Engineer: The target is the FAD assembly factor SdhE from Chromatiaceae, with this sequence: MSVACDEDRQLQRLRWQCRRGMLELDLLLAGFLEQGYGDLDEDARRQFERLLGYPDQVIHDWLMQQAVPADAALRDLVARVLAVVVPPSPPD

The starting minibinder is: SEEALERRLRQLIAMFAREEGWSEDEAGRVLAEKIERNIERRADDPEYVRRRRRFYRTLLRVIRRIHAEQQ

Co-folded model of the target and the binder:
């Protein structure tokens, strides 16, 4: 089965799509792709791909908490991105 | 709100510093330099420049606050 090969190509495409040319967006999006994307179910992965289809200014406002997506699924995805990539508390 | 943005910027600086092995001062400075470059490269898009300048001014306030806390 070539599922792993397809996932590698998809991840490579997603990495390219995460590069927006704004360092703060690149850090948040690429960080999430590396740290949290693998844990998403199929529906949430679709929401992340949909997020990447928005204009940079819209994504920026959402991730900087200057606006909130109207769509609940997208709102939940954005909240998860921030929860994963925001610096964690020091480990015990 | 402006407070939410400042808090997020503080978190981004901490994240960037950690990933690069830099001080928060150095990470903040690098982020500011990248924004300046964005503005230069997209000077022909006034709405983009306006938004980046606003973000830049907020970032500078955060950097100054970090410096004050270190005293």
């Amino acid at each position: 089965m070539s599922v792993a090969c397809d996932e590698d190509r998809q991840l490579q495409r997603l990495r390219w799509q995460c590069r927006r040319g704004m360092l703060e967006l690149d850090l948040l999006l690429a960080g999430f792709l590396e740290q949290g994307y693998g844990d998403l179910d199929e529906d949430a992965r679709r929401q992340f791909e949909r997020l990447l289809g928005y204009p940079d200014q819209v994504i920026h406002d959402w991730l900087m908490q200057q606006a909130v997506p109207a769509d609940a699924a997208l709102r939940d995805l954005v909240a998860r991105v921030l929860a994963v990539v925001v610096p964690p508390s020091p480990p015990d | 709100s402006e407070e939410a943005l400042e808090r997020r910027l503080r978190q981004l600086i901490a994240m960037f510093a950690r990933e690069e092995g830099w001080s928060e001062d150095e990470a903040g400075r690098v982020l500011a330099e990248k924004i300046e470059r964005n503005i230069e490269r997209r000077a022909d898009d006034p709405e983009y420049v306006r938004r980046r300048r606003r973000f830049y001014r907020t970032l500078l306030r955060v950097i100054r606050r970090i410096h004050a806390e270190q005293q």

Analyst: Every structure and every effect on binding here is a computed prediction, not a measurement.

Engineer: The first round makes E20R+K34R, in the binder's helices 1 and 2. What happens?

Analyst: The pair is predicted to boost binding and becomes the working design. R34 lies against target L23, as the lysine does, and position 20 has no steady contact with either side chain. Binder R8 also picks up target V86, but these small differences don't clearly explain the gain.

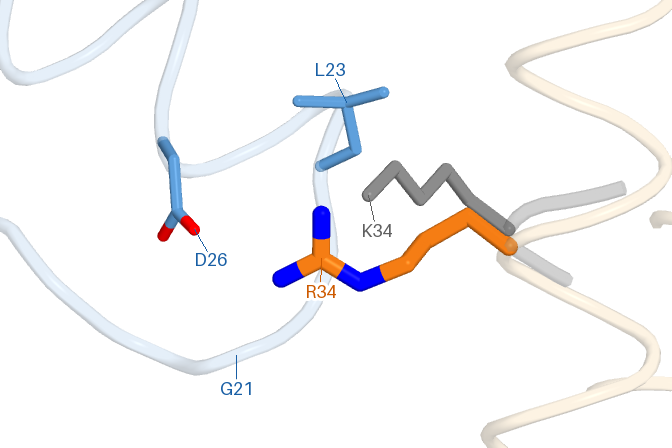
K34R beside target G21, L23 and D26, with the old side chain gray, the new one orange and target residues blue. The close-ups each come from a single predicted structure, whose polar contacts are dashed; some don't hold up in repeat predictions, and the text doesn't count them.

Engineer: What about Q11R+H67R, in helices 1 and 3?

Analyst: Predicted binding diminishes sharply. In the working design, Q11 touches target V86 and hydrogen bonds to the backbone of target P87, while H67 has no steady partner. The variant cannot be placed reliably, so the cause is unclear.

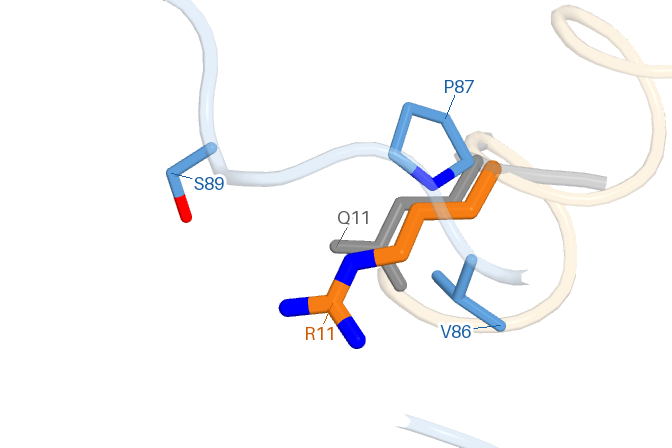
Q11R overlaid on the earlier design's pose, near target V86, P87 and S89.

Engineer: How does L12I+L31A+R52H fare, with one edit in each helix?

Analyst: It is predicted to diminish binding greatly, and no dependable pose emerges. The original L12 sits against target L28 and M64, L31 against target L23, and R52 against target M22 while forming a salt bridge with target E24. Alanine shortens a hydrophobic side chain and histidine is mostly uncharged, so both packing and charge pairing may suffer.

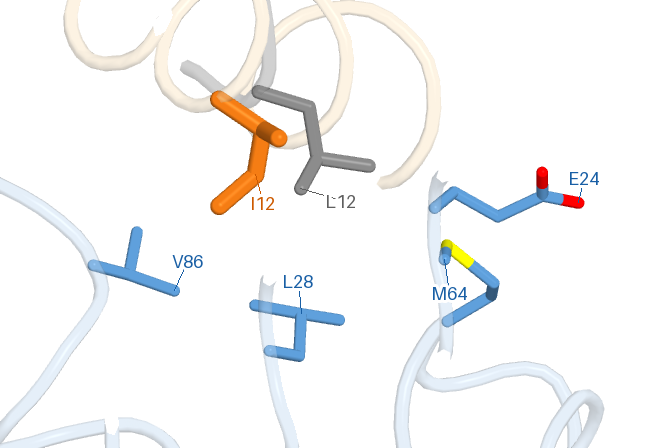
L12I overlaid on the earlier design's pose, near target E24, L28, M64 and V86.

Engineer: And M15L+E24L+H67R on the binder?

Analyst: Expected binding is much diminished, with the binder's placement uncertain. Of the original residues, only M15 in helix 1 steadily meets the target, at L27 and V85. Branched leucine might fit there less well than flexible methionine, though the other edits could also matter.

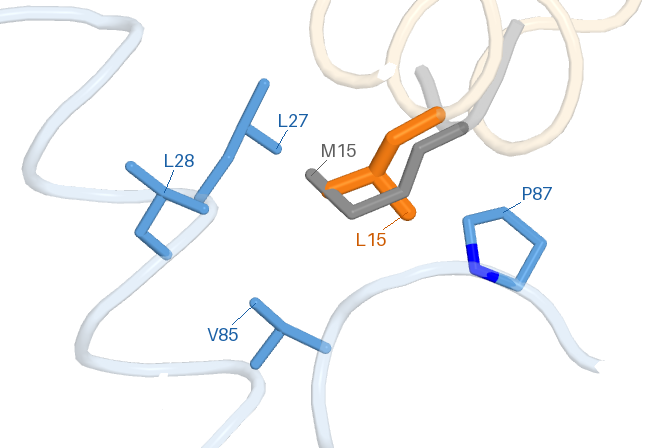
M15L with target L27, L28, V85 and P87.

Engineer: What does F16W+R52F+F55H do?

Analyst: This set is predicted to diminish binding severely and gives no trustworthy pose. It enlarges F16, which rests on target L23 and L27, and removes the charge that pairs with target E24. It also puts a more polar ring where F55 meets target E24, H60 and M64. Any of these could contribute.

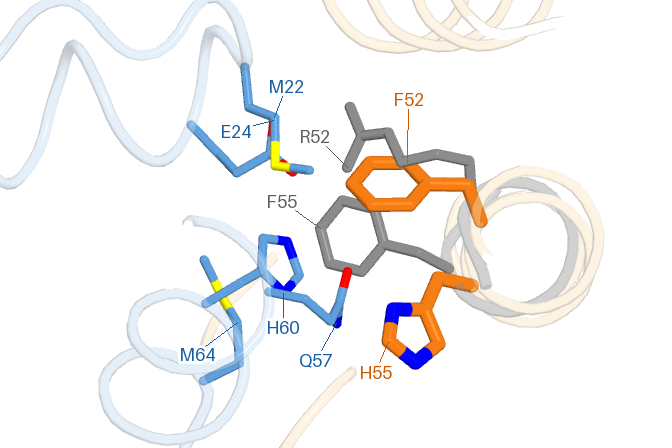
R52F+F55H overlaid on the earlier design's pose, near target M22, E24, Q57, H60 and M64.

Engineer: What comes of L5M+Q11R, both in helix 1?

Analyst: Modelled binding drops steeply. M5 keeps the leucine's contact with target M64 and adds Q66, while R11 reproduces the glutamine's contacts with target V86 and P87. Binder R8, however, loses target M64 and its hydrogen bond to the backbone of target L63, so the cost may be indirect.

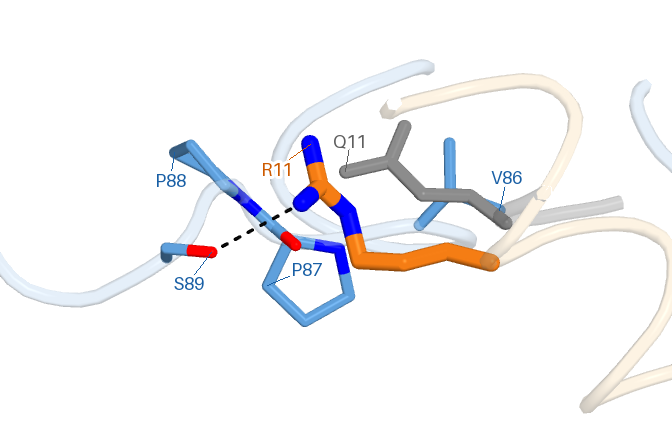
Q11R with target V86, P87, P88 and S89.

Engineer: What is the result of S1A+L12A+V30A?

Analyst: The alanines are predicted to diminish binding heavily, leaving the pose unresolved. Beforehand, S1 makes a backbone hydrogen bond to target Q66, and V30 in helix 2 only grazes target L23. Trimming L12 away from target L28 and M64 seems the likeliest cost, but that edit isn't isolated.

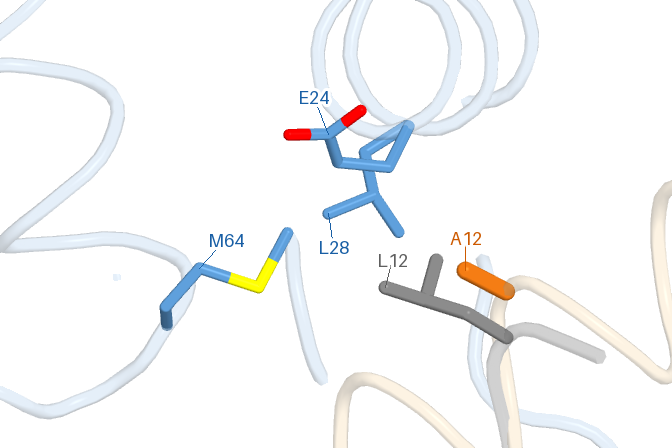
L12A with target E24, L28 and M64.

Engineer: How about S1N+R8V+R51K, in the N-terminal loop and helices 1 and 3?

Analyst: Together they are predicted to boost binding, and all three enter the working design. N1 keeps the backbone bond to target Q66, and K51 stays against target Q57. V8 retains target M64 and Q65 but gives up the arginine's hydrogen bonds and its contacts with target L82 and V86. Meanwhile, binder L12 trades target M64 for E24 and L27. A compact nonpolar residue may suit the largely hydrophobic patch around position 8, though the credit belongs to the set.

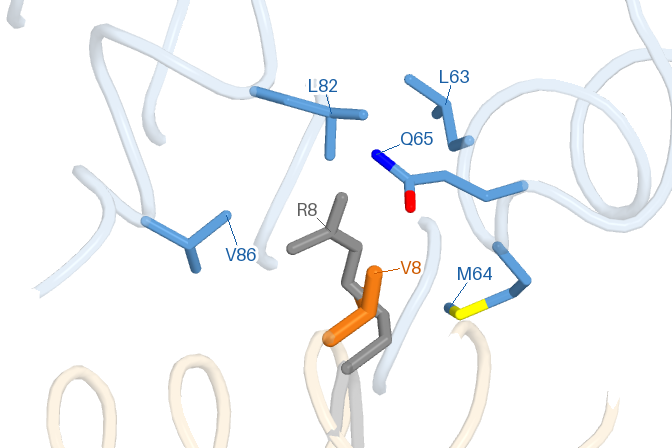
R8V with target L63, M64, Q65, L82 and V86.

Engineer: What happens with Q11R+M15R, a turn apart on helix 1?

Analyst: Predicted binding gets a boost, and the working design takes both. R11 keeps target V86 and reaches P88. R15 gives up the methionine's contact with target L27, stays against target V85, and hydrogen bonds to that residue's backbone and to target Q35. Arginine offers a long stalk for packing and a tip that donates hydrogen bonds. Since Q11R also appears in two large losses, its value may depend on the surrounding residues.

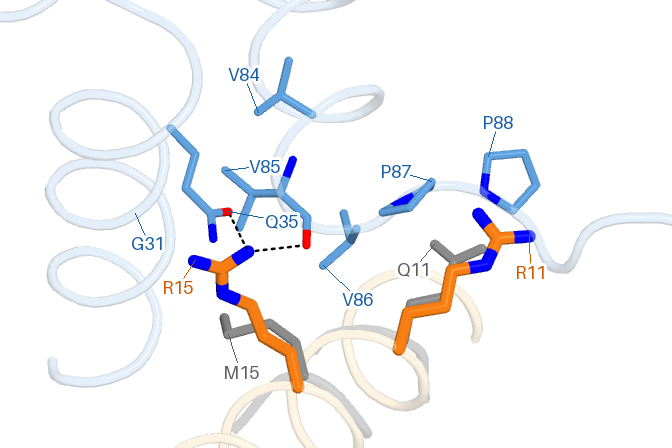
Q11R+M15R with target G31, Q35, V84, V85, V86, P87 and P88.

Engineer: And R15Q+L31F?

Analyst: Expected binding is about the same, so the working design stands. Q15 loses the arginine's hydrogen bonds and only brushes target Q35 and V85. F31 adds target L27 to the leucine's L23 and E24 contacts, and binder R34 gains a salt bridge with target D26. Gains and losses may cancel.

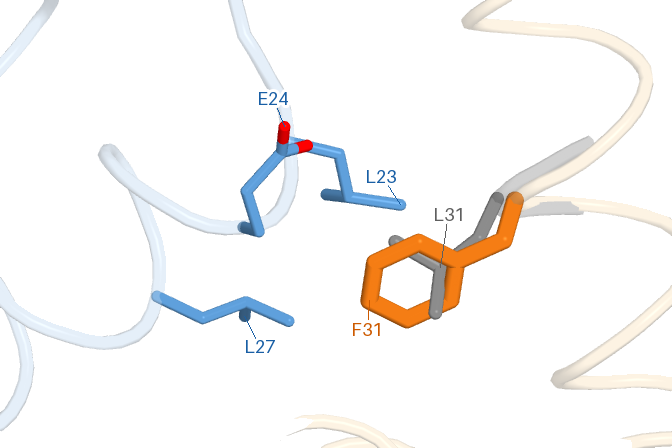
L31F with target L23, E24 and L27.

Engineer: Where does R11Y+L12N lead?

Analyst: To greatly diminished predicted binding. Y11 leaves target V86 and P88 for L28, V85, P87 and a hydrogen bond to Q35. N12 keeps target E24 and L28 but swaps V86 for L27. Although binder R15 gains a salt bridge with target E34, the binder's N-terminal end loses contacts with target Q65 and Q66. That loss, or placing a polar amide among leucines, could be responsible.

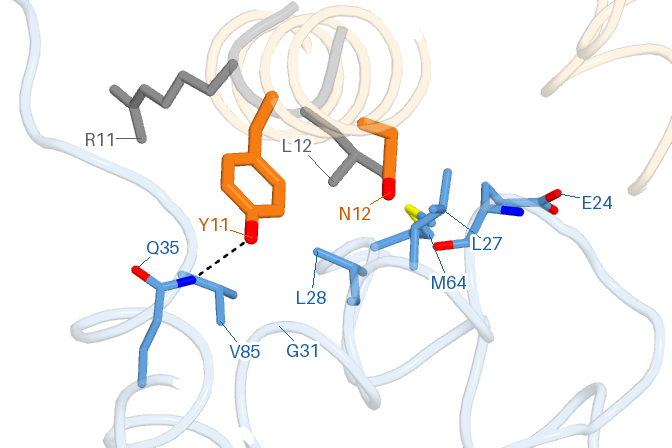
R11Y+L12N with target E24, L27, L28, G31, Q35, M64 and V85.

Engineer: What about A4I+R11S, in helix 1?

Analyst: The pair is predicted to diminish binding. I4 touches target Q65, as the alanine does, but S11 merely skims target V85, V86 and P87, probably being too short to replace the arginine's packing. Binder R15 also loses its bond to the backbone of target V85.

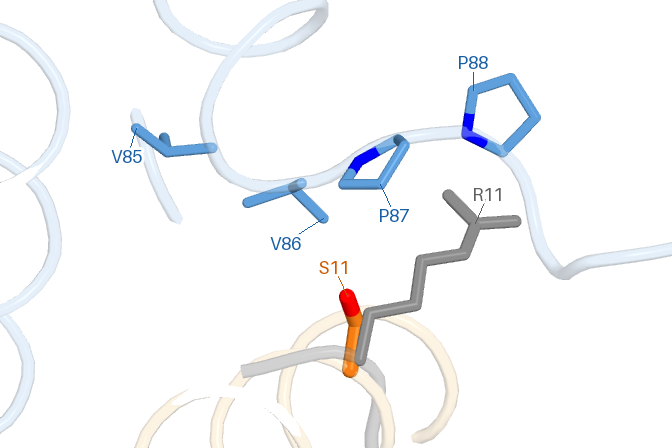
R11S with target V85, V86, P87 and P88.

Engineer: How does N1S+F16L compare?

Analyst: Modelled binding holds roughly level, and neither edit is kept. S1 preserves the bond to target Q66, as one would expect of a backbone interaction. L16 keeps target L27 but loses L23, suggesting that the phenylalanine's extra reach is dispensable.

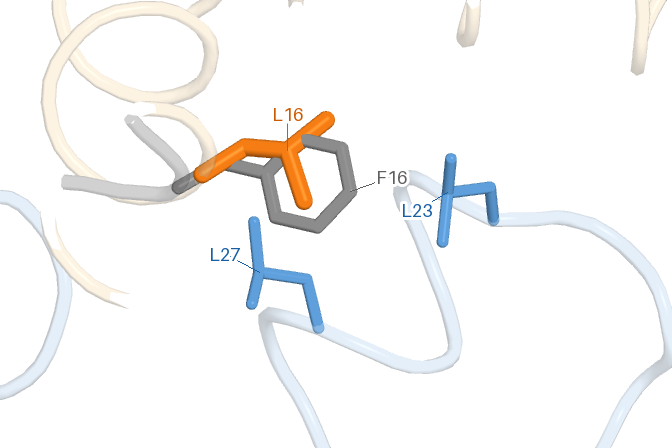
F16L with target L23 and L27.

Engineer: What does A4L+R15K+F55I give?

Analyst: A large fall in predicted binding, with a shifted pose. L4 spreads from target Q65 onto M64 and L82, and K15 lies against target L27 without the arginine's hydrogen bonds. I55 scarcely reaches target E24 and loses the ring's contacts with target H60 and M64. Added bulk at one site and lost contacts at the others could each move the binder.

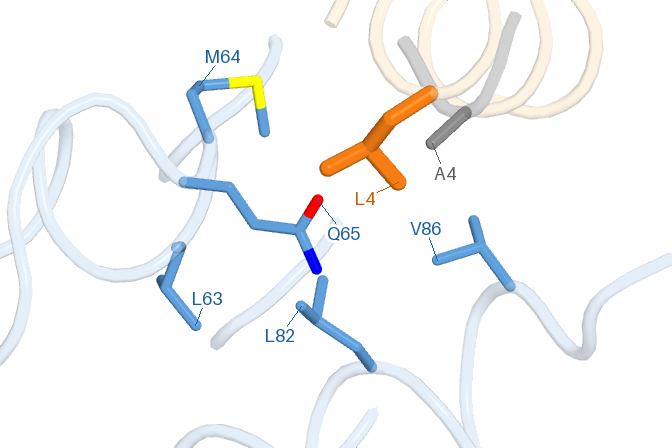
A4L with the old binder overlaid on the new pose, near target L63, M64, Q65, L82 and V86.

Engineer: And R11K+N38Q, in helices 1 and 2?

Analyst: These are predicted to diminish binding. K11 keeps target V86 and exchanges the P88 contact for a hydrogen bond to the backbone of P87. Q38 bonds to the backbone of target G21, like the asparagine. Yet binder L12 and L31 lose target E24, and binder Y48 loses target M22, so even conservative edits may disturb the wider fit.

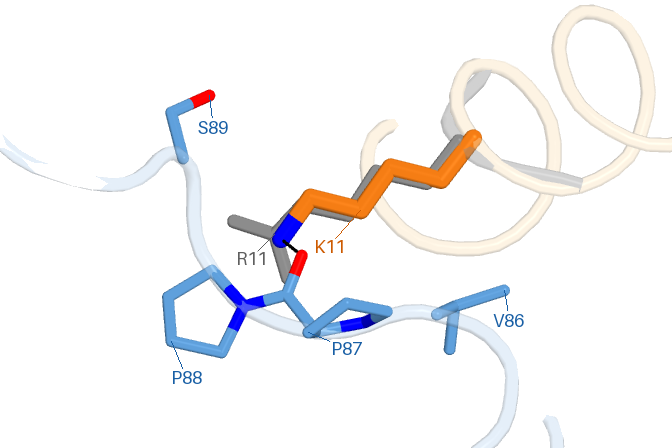
R11K with target V86, P87, P88 and S89.

Engineer: What is the effect of V8F+L31K?

Analyst: Computed binding diminishes drastically, and the variant has no reliable placement. In the working design, V8 fits against target M64, Q65 and L82, where a ring may be too large. L31 meets target L23 and E24, and lysine may cover that leucine poorly despite the acid nearby.

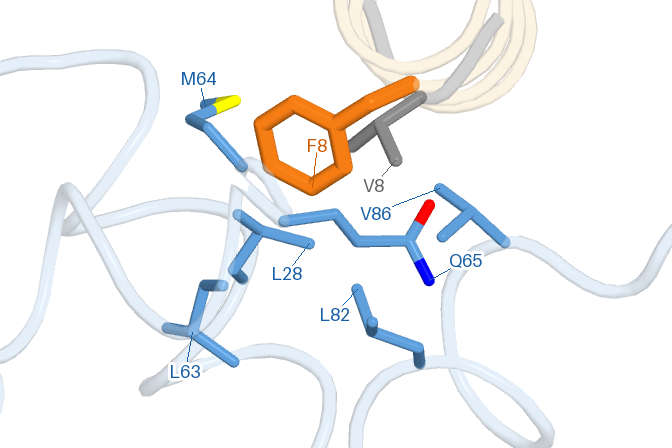
V8F overlaid on the earlier design's pose, near target L28, L63, M64, Q65, L82 and V86.

Engineer: How does R15K+N38E turn out?

Analyst: It is predicted to diminish binding markedly, again without a dependable pose. Lysine may be unable to bridge target Q35 and V85 as arginine does. Charged glutamate also lacks the amide with which N38 can donate a hydrogen bond to the backbone of target G21.

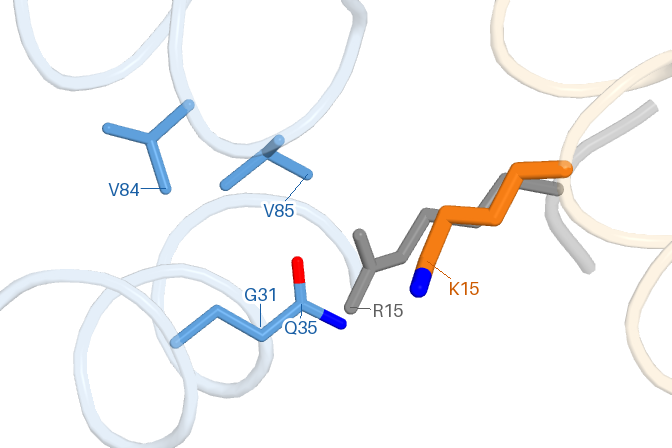
R15K with target G31, Q35, V84 and V85.

Engineer: What about F16E+L31F?

Analyst: Little changes in predicted binding, so the working design stays. E16 retains target L27 but loses L23, while F31 covers target L23 and E24 and adds L27. Position 16 appears tolerant, although the new ring may be compensating.

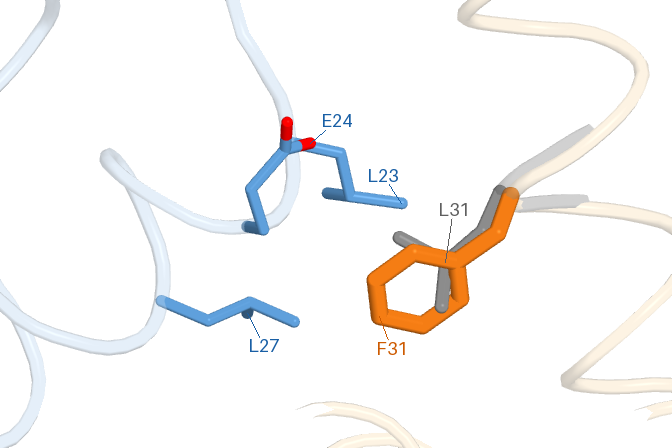
L31F beside target L23, E24 and L27.

Engineer: And A4L+V30L?

Analyst: That pair is predicted to diminish binding strongly. L4 still touches target Q65, and L30 loses only the valine's glancing contact with target L23. The contacts don't explain so large a drop.

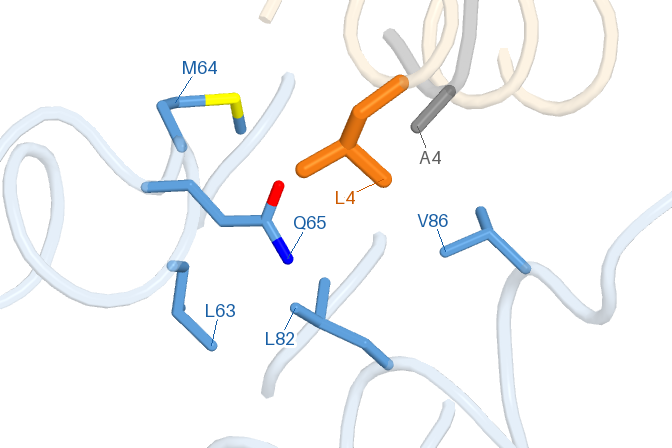
A4L with the old binder overlaid on the new pose, beside target L63, M64, Q65, L82 and V86.

Engineer: Which design is best overall?

Analyst: The one carrying S1N+R8V+Q11R+M15R+E20R+K34R+R51K. It is predicted to bind far better than the start, with a confidently modelled interface: NEEALERVLRRLIARFARERGWSEDEAGRVLAERIERNIERRADDPEYVRKRRRFYRTLLRVIRRIHAEQQ

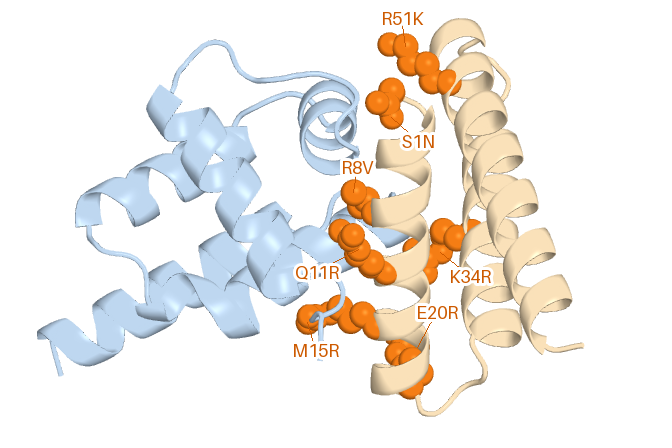
The whole final complex, with the target pale blue, the binder pale orange and side chains that differ from the start as orange spheres.

Engineer: What does this target want from a binder?

Analyst: Edits always come in groups here, so preferences at single positions are inferences. On helix 1, the predictions favor small A4 beside target Q65, compact V8 against target M64 and L82, and hydrophobic L12 against target L28 and V86. They also favor arginines at 11 and 15, the first lying along target V86 and P88, the second hydrogen bonding to target Q35 and the backbone of V85.

On helix 2, they favor leucine or phenylalanine at 31 over target L23, and asparagine at 38 for the backbone of target G21. On helix 3, the favored design keeps positive R52 paired with target E24, and aromatic F55 against target H60 and M64. Binder position 16 appears more forgiving, and position 1 accepts serine or asparagine.

The edits to avoid are those that accompany predicted losses: bulk at 4, a ring at 8, serine, tyrosine or lysine at 11, lysine at 15, alanine or lysine at 31, and the tested replacements for L12, N38, R52 and F55.